User: The target is glutaredoxin from Hippea.

Target sequence: MKSIKELPETKGKYVLMFVSNHCPYCRQMEKLMKQIEKDYLDKGIEFYVLNISSNPEIATKYNIMSTPLTYFMNGKEVVGKEMGAVSKRAVELELEELLKAGEFIKKIKKLFGFGKG

Starting nanobody, numbered sequentially: QVQLVESGGGLVQAGGSLRLSCGASGTFSKIMVDGWYRQASGKQRELVASITSRGIIEYADSVKGRFTISRDNAKNTVYLQMNSLKPEDTAVYYCKADIQGPSSLMFYWGQGTQVTVSS

Co-folded model of the target and the binder:
């Protein structure tokens, strides 16, 4: 996972997990995410972690009130959100939905000849 | 509801001392004040000092040796002893409380207390 200090400005697909210092649930999820990342290396998903204890301005700016907090993002679109420590299966289901993001709209565009609004 | 009561701020000359306190109360079990943060005018909020329930302490480099964080677990109160104060310590100081949920830590901020250090 890549440690970051600012929200990503990518148009691609990514996972963003907010963590804090002295958070056992965060350490649990970081271990899990490192394992899962290996299974998704070639799927075009970036994995980011942002520590709000060292970046408290991010917590106030985006009203982050708990950790771990995991977003599954396609550009600016929130595809999924998981609060707290969750199972490997819960994360994998979110990642499969993330991989599908934009595919339904692409099919609609082809069928009806118009784009995502 | 979580209630955080911050006190101890004020105006002090450089080289002086202040002691901040933050008490927490509420309807949640295992609420814990975890430390102090500060925000100077026009600046980003930053960690000053934190302390875990097990007594693990962390300080910002800018305050090491000058500030001391401590906790009274019986009162669920955290103190910040600020010695050798400098004008650059001028800021609003916020306490933060953590609540241990079943799978996450939840956070609450205090209202803040102004600390002003004159040169």
């Amino acid at each position: 996972m890549k440690s970051i200090k600012e929200l990503p400005e990518t148009k691609g697909k990514y996972v963003l997990m907010f963590v804090s210092n002295h958070c056992p649930y965060c350490r649990q999820m970081e271990k899990l995410m490192k394992q899962i990342e290996k299974d998704y290396l070639d799927k075009g998903i970036e994995f980011y972690v942002l520590n709000i204890s060292s970046n408290p301005e991010i917590a106030t700016k985006y009203n982050i009130m708990s950790t771990p907090l995991t977003y599954f993002m396609n550009g600016k679109e929130v595809v999924g959100k998981e609060m707290g420590a969750v199972s490997k299966r819960a994360v994998e289901l979110e990642l499969e939905e993330l991989l599908k993001a934009g595919e339904f709209i692409k099919k609609i565009k082809k069928l009806f000849g118009f784009g995502k609004g | 509801q979580v209630q955080l009561v911050e006190s101890g701020g004020g105006l002090v000359q450089a080289g002086g001392s202040l002691r901040l306190s933050c008490g927490a109360s509420g309807t949640f079990s295992k609420i814990m004040v975890d430390g102090w943060y500060r925000q100077a005018s026009g600046k980003q909020r930053e960690l000053v000092a934190s302390i875990t329930s097990r007594g693990i302490i962390e300080y910002a480099d800018s305050v090491k040796g000058r500030f001391t964080i401590s906790r009274d677990n019986a009162k669920n109160t955290v103190y910040l002893q600020m010695n050798s104060l400098k004008p650059e310590d001028t800021a609003v100081y916020y306490c933060k409380a953590d609540i241990q949920g079943p799978s996450s830590l939840m956070f609450y901020w205090g209202q803040g207390t102004q600390v002003t250090v004159s040169s």

Advisor: All the structures and outcomes here are model predictions, not experimental measurements.

User: Would F107Y, in the binder's CDR3, help or hurt the interaction?

Advisor: Hurt, by prediction. The swap adds a hydroxyl to the ring, but neither version has a reliable pose on the target, so no contact explains the drop. The starting design remains the baseline, the design to beat.

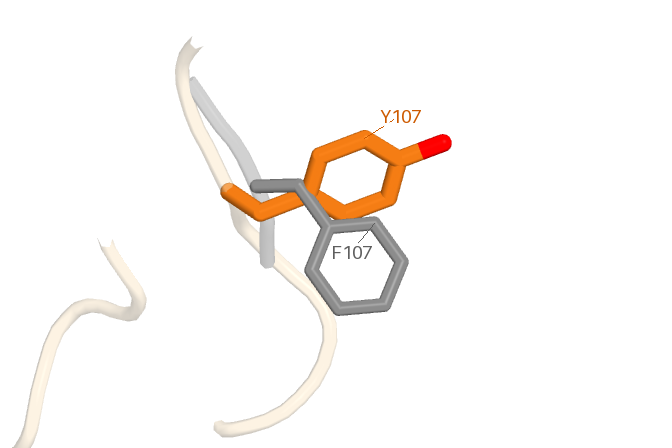
F107Y with no target residue in range; close-ups show old side chains in gray, new ones in orange and target residues in blue. Here and below, any dashes link polar atoms that lie close in one sampled model; some don't hold up in repeat predictions, and the text doesn't count them.

User: What does S50F in CDR2 do to binding?

Advisor: It is predicted to weaken it. A small polar side chain becomes a bulky aromatic one, and the binder still finds no settled position.

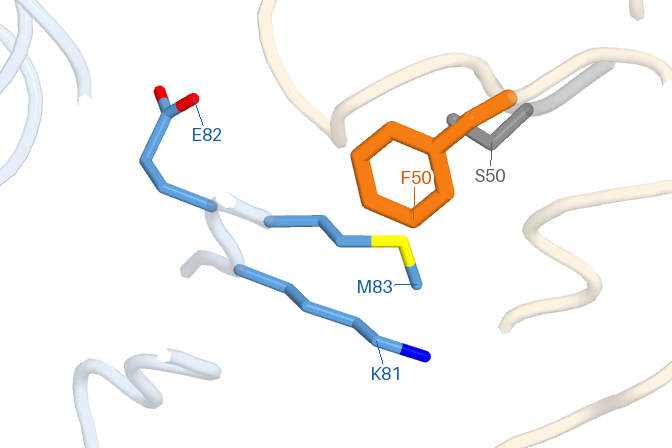
S50F near target Lys81, Glu82 and Met83, with the old binder overlaid on the new pose.

User: With S50T in CDR2 and S103D and S104T in CDR3, does it hold on as well as before?

Advisor: No, it is expected to hold less well. The swaps add branching and a negative charge, but without a dependable pose I can't say which matters.

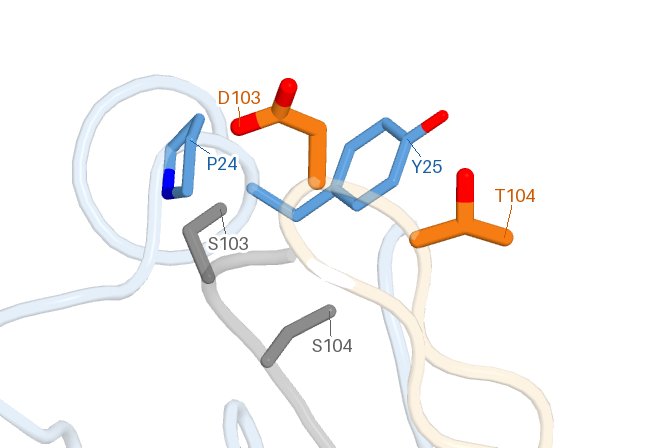
S103D and S104T near target Pro24 and Tyr25, with the old binder overlaid on the new pose.

User: Where does P102F land relative to the baseline?

Advisor: Below it in predicted binding. Replacing proline frees the CDR3 backbone and adds an aromatic ring, yet the docking stays uncertain.

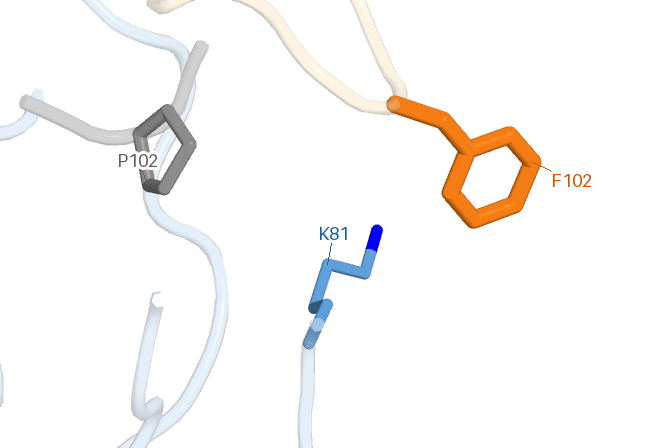
P102F near target Lys81, with the old binder overlaid on the new pose.

User: Would E58K help or hurt?

Advisor: The prediction is that it hurts. It reverses a charge in CDR2, though neither version docks clearly enough to show why that matters.

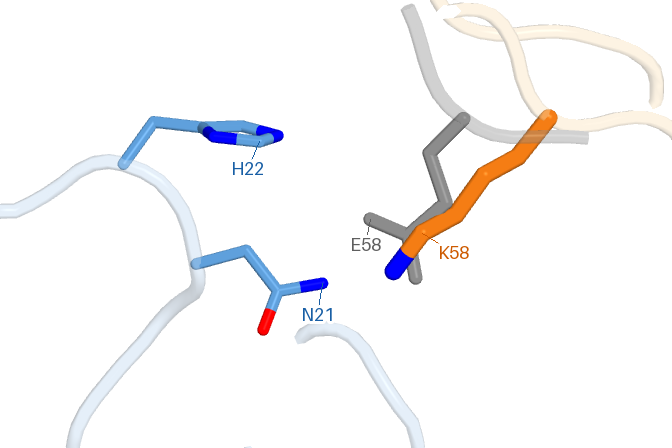
E58K beside target Asn21 and His22.

User: What do T52E and I56T, both in CDR2, do to binding?

Advisor: They greatly strengthen predicted binding, and a well-defined pose appears. The binder's Glu52 packs against target His22 and hydrogen-bonds to it, a natural pairing of carboxylate and imidazole. Binder Thr56 makes no lasting contact, but the swaps arrive together, so neither gets sole credit. This becomes the baseline.

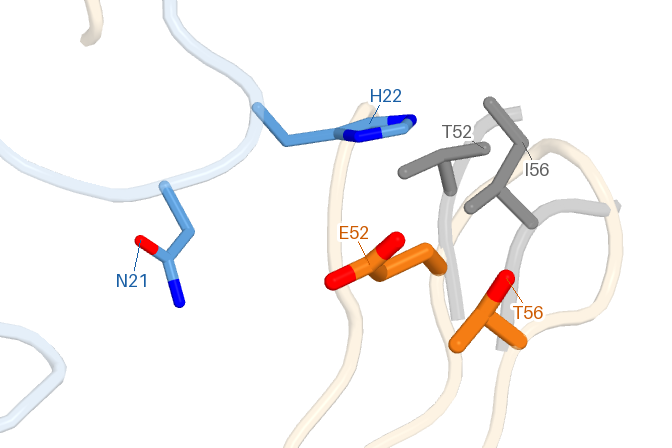
T52E and I56T with target Asn21 and His22.

User: Does a variant with E52T and M106A hold on as well?

Advisor: No, far less well in the model, and the pose dissolves. Threonine is shorter than the glutamate that bonded to target His22, while alanine trims a CDR3 methionine that only grazed target Met65 and Ser66. Either change could contribute.

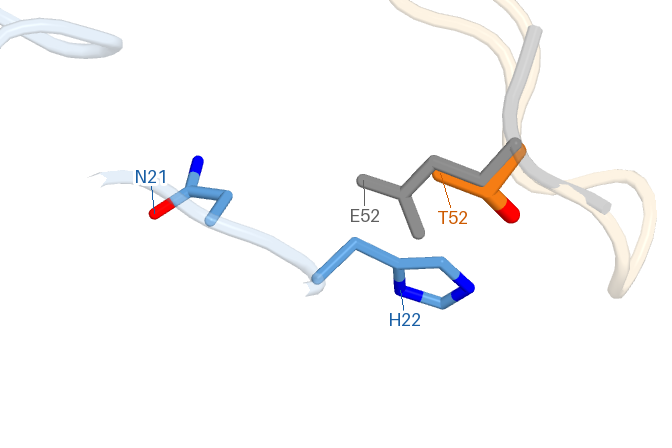
E52T near target Asn21 and His22, with the variant overlaid on the earlier pose.

User: Where does the E52N and S103M variant land?

Advisor: Far below the baseline in predicted binding, with no reliable pose. Asparagine shortens and neutralizes the binder's partner for target His22. Binder Ser103 had a backbone hydrogen bond with target Ala85, which methionine could in principle keep, so the cause is unclear.

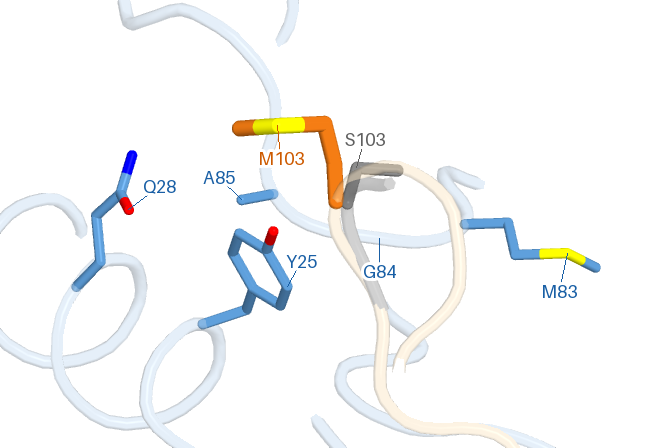
S103M among target Tyr25, Met83, Gly84 and Ala85.

User: Would R54S in CDR2 help or hurt?

Advisor: It is predicted to hurt. Neither arginine nor serine touches the target consistently, so the contacts don't explain this one. The binder keeps Arg54.

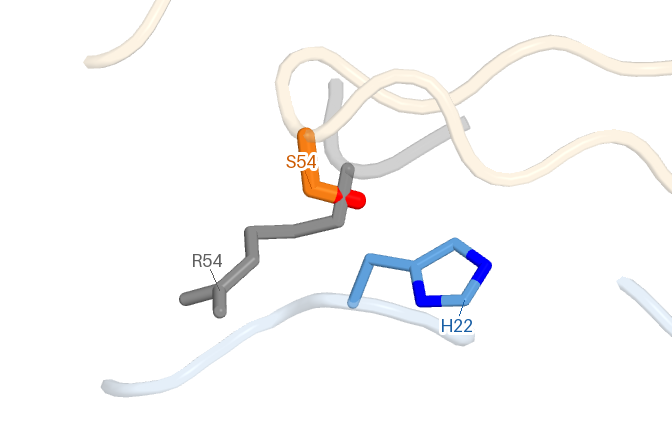
R54S with target His22.

User: What do S104T and F107S do to binding?

Advisor: They sharply weaken it in the prediction, and the docking becomes uncertain. Binder Phe107 lay against target Ile52, Ile64, Met65, Ser66 and Thr67, with a backbone hydrogen bond to Met65. Serine offers little greasy surface for that patch, a plausible cost. However, threonine also adds a branch where binder Ser104 brushed the target around Pro68 and Gly84.

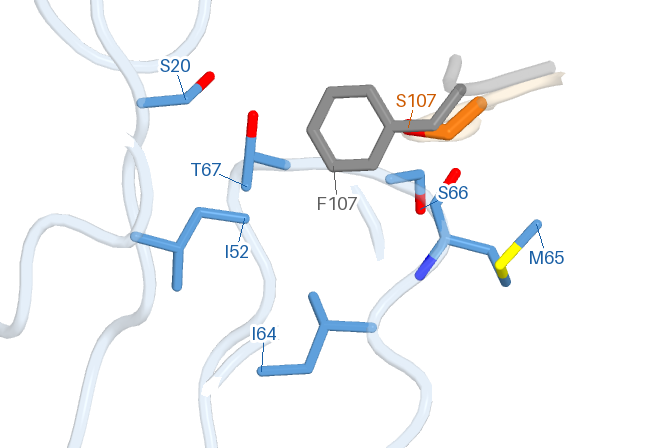
F107S by target Ile52 and Ile64 through Thr67, with the variant overlaid on the earlier pose.

User: With P102K, S104A and L105Y, does the binder hold on as well?

Advisor: No, its computed hold is much weaker and it has no settled pose. The backbone of binder Pro102 hydrogen-bonded to target Tyr25, while binder Leu105 packed on target Cys23 and paired backbones with Thr67. Lysine may loosen the loop and tyrosine may crowd the leucine's site, but neither is separated from the alanine swap.

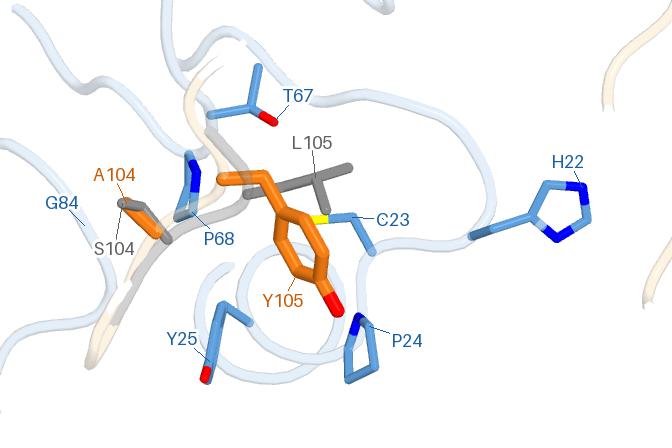
L105Y and S104A near target Cys23, Tyr25, Thr67 and Gly84.

User: Where does G101Y land?

Advisor: Far below the baseline, by prediction, and the pose is lost. The backbone of binder Gly101 hydrogen-bonded to target Tyr25. Glycine allows bends that other residues resist, so I infer that tyrosine disturbs the shape of CDR3.

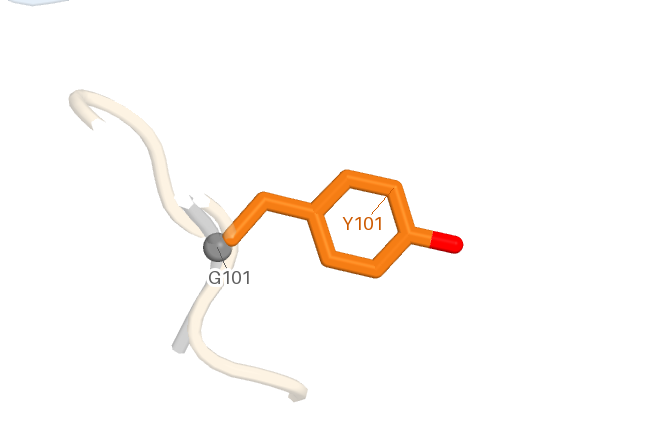
G101Y, with no target residue close enough to draw.

User: Would E52K with F107I help or hurt?

Advisor: It is expected to hurt badly, leaving no clear pose. Lysine puts a positive charge where glutamate bonded to target His22. Isoleucine stays hydrophobic but branches next to the backbone that pairs with target Met65. Both are plausible causes.

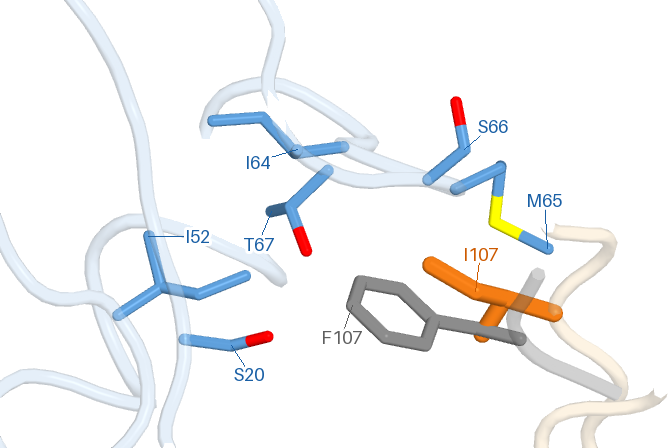
F107I by target Ile52 and Ile64 through Thr67, with the variant overlaid on the earlier pose.

User: What do E52Y, S103N and S104Y do to binding?

Advisor: They weaken predicted binding greatly, although the binder stays docked. Its Tyr52 packs on target His22 without glutamate's hydrogen bond. Its Asn103 keeps the backbone bond to target Ala85, adds another hydrogen bond there and packs on Gly84 and Ala85, while its Tyr104 reaches target Met83.

Elsewhere, binder Tyr37, Gln44 and Gln100 gain contacts with target Pro56, Glu57 and Tyr25, respectively. Binder Val33 leaves target His22, and binder Phe107 leaves target Ile64. Those losses may matter, but the contacts don't readily explain so large a drop.

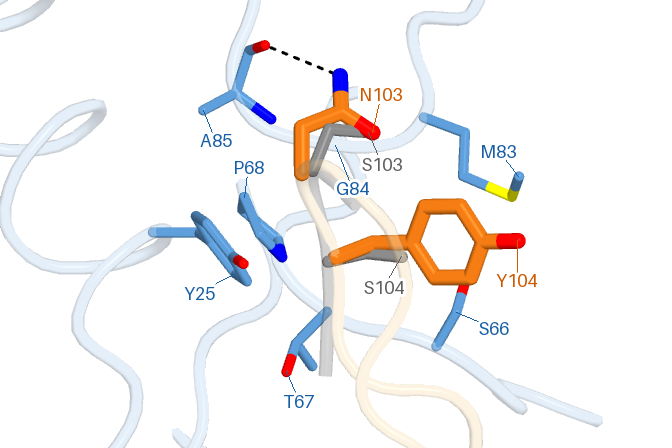
S103N and S104Y near target Tyr25, Met83, Gly84 and Ala85.

User: Does the P102Y, S103Y and L105D variant hold on as well?

Advisor: No, far less well in the model, with no dependable pose. All these binder positions made backbone hydrogen bonds, to target Tyr25, Ala85 and Thr67 in that order. Aspartate puts a charge where leucine packed on target Cys23, which is probably costly, and the tyrosines may distort the loop too.

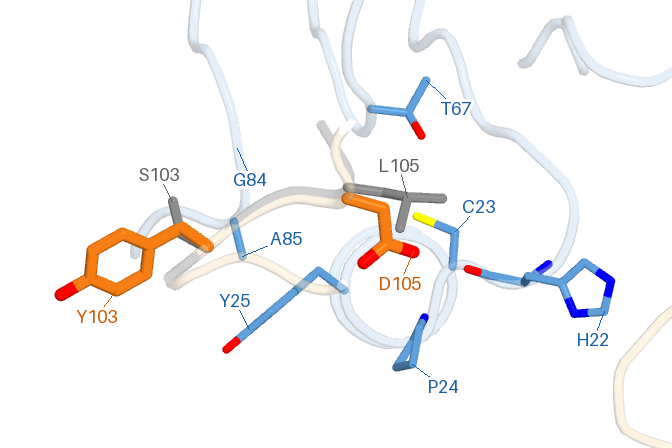
L105D and S103Y near target Cys23, Tyr25, Thr67 and Ala85.

User: Where does the variant with E52T, Q100E and S104M land?

Advisor: Above the baseline in predicted binding, so it takes over. In CDR3, Gln100 only skimmed target Tyr25, whereas Glu100 packs against it and hydrogen-bonds to it. Binder Met104 packs on target Met83 and Gly84, where serine made glancing contact at most. A carboxylate suits a tyrosine hydroxyl, and a flexible, greasy chain suits a methionine, though no swap is isolated.

Binder Thr52 packs on target His22 without the hydrogen bond, so glutamate is not essential there. Binder Gly101 and Pro102 give up their bonds to target Tyr25. Meanwhile, binder Tyr37, Gln44 and Ser103 gain packing on target Pro56, Glu57 and Ala85, respectively.

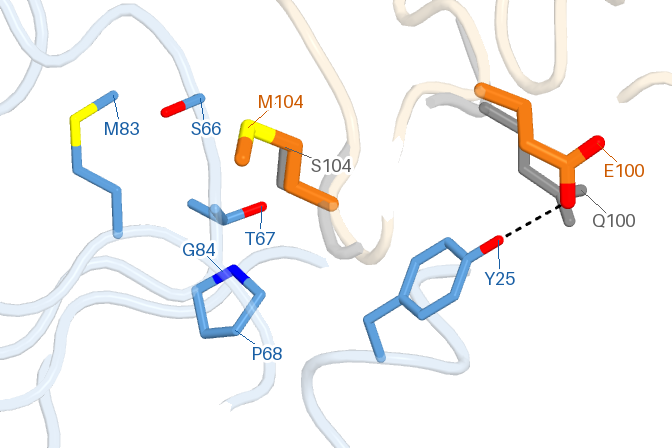
S104M and Q100E with target Tyr25, Ser66, Met83 and Gly84.

User: Would F107L help or hurt?

Advisor: Help, according to the prediction, and it becomes the baseline. Leucine keeps the backbone bond to target Met65 and the packing on Met65 and Ser66, but gives up the ring's contacts with target Ile52 and Thr67. Elsewhere, binder Arg45 settles on target Pro56, binder Glu58 hydrogen-bonds to target His22, and binder Leu105 packs on target Tyr25. The smaller side chain may let the whole interface seat better.

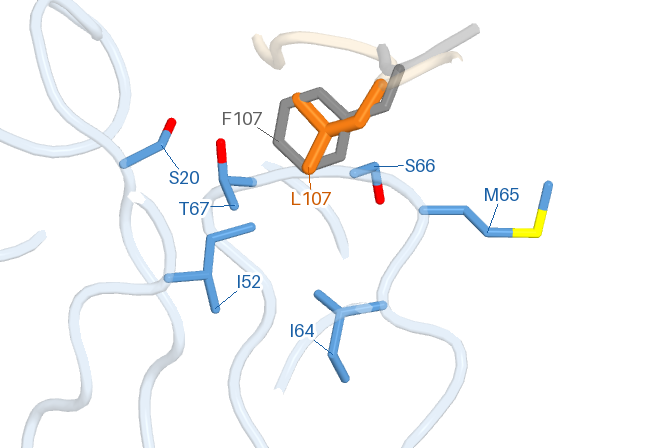
F107L among target Ile52, Met65, Ser66 and Thr67.

User: What does L107I do to binding?

Advisor: It weakens predicted binding drastically, and the pose is no longer reliable. Isoleucine matches leucine in size, so shape is the likely issue. Branching nearer the backbone may interfere with the hydrogen bond to target Met65 or the packing on Met65 and Ser66.

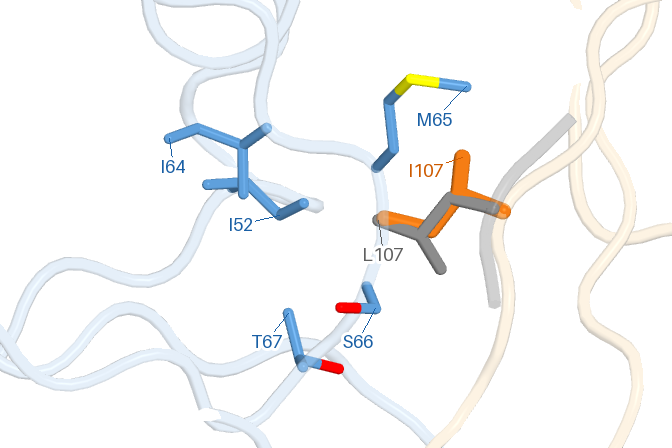
L107I beside target Ile64, Met65 and Ser66.

User: With T52Y and E58H in CDR2 and K96D in CDR3, does it hold on as well?

Advisor: No, the modelled hold is far weaker, and the binder docks differently. Its Thr52 and Glu58 both met target His22. Now its Tyr52 lies on target Val78, Val79 and Gly80 and hydrogen-bonds to the backbone of Lys81, while its His58 just brushes target Glu94. Binder Asp96 forms a salt bridge with target Lys81, where the old lysine grazed target Ile52. These contacts apparently fail to make up for the original fit.

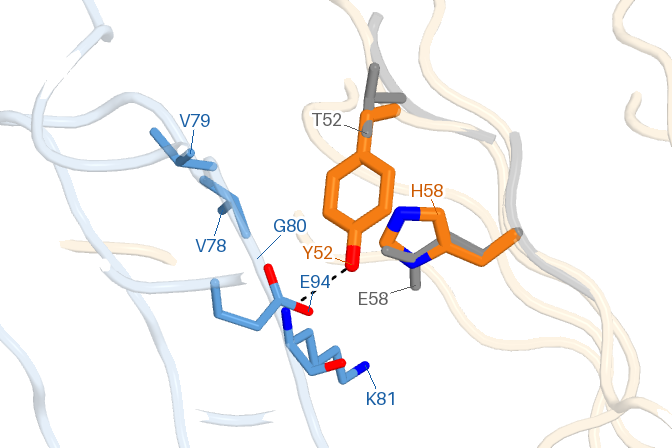
T52Y and E58H near target Val78 through Lys81 and Glu94, with the old binder overlaid on the new pose.

User: Which design is best overall?

Advisor: The one carrying I56T, Q100E, S104M and F107L, with position 52 back at threonine. It has a confidently modelled interface and is predicted to bind far better than the start.

Final sequence: QVQLVESGGGLVQAGGSLRLSCGASGTFSKIMVDGWYRQASGKQRELVASITSRGTIEYADSVKGRFTISRDNAKNTVYLQMNSLKPEDTAVYYCKADIEGPSMLMLYWGQGTQVTVSS

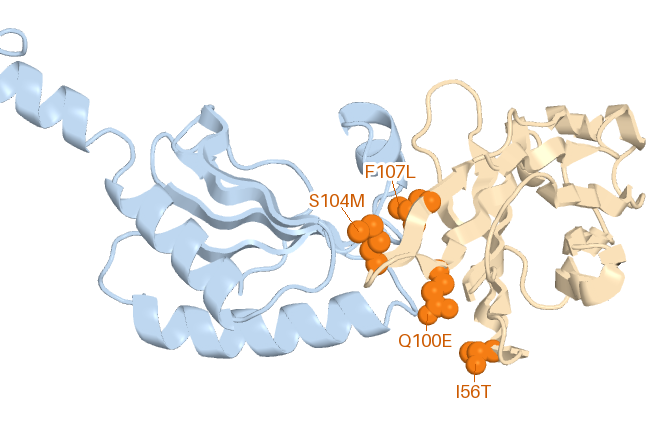
The final complex, with the target pale blue, the binder pale orange and side chains that differ from the start as orange spheres.

User: What does this target want from a binder?

Advisor: The predictions favor a CDR3 that lies backbone to backbone along the target's loops, with binder positions 103, 105 and 107 bonding to target Ala85, Thr67 and Met65. The favored design has a small serine at 103 and flexible hydrophobic side chains beside it: Met104 on target Ser66, Met83 and Gly84, Leu105 on target Cys23 and Tyr25, and Leu107 on target Met65 and Ser66.

Binder carboxylates supply side-chain hydrogen bonds, Glu100 to target Tyr25 and Glu58 to target His22, which binder Thr52 also packs against. From the framework, Tyr37, Arg45 and Trp109 cover target Pro56, and Gln44 rests on target Glu57.

The predictions argue against isoleucine at binder position 107, tyrosine in place of Gly101 and serine in place of Arg54. Aromatic or charged replacements across 102 to 105 also fare poorly, though mostly in combinations that leave the individual cause uncertain.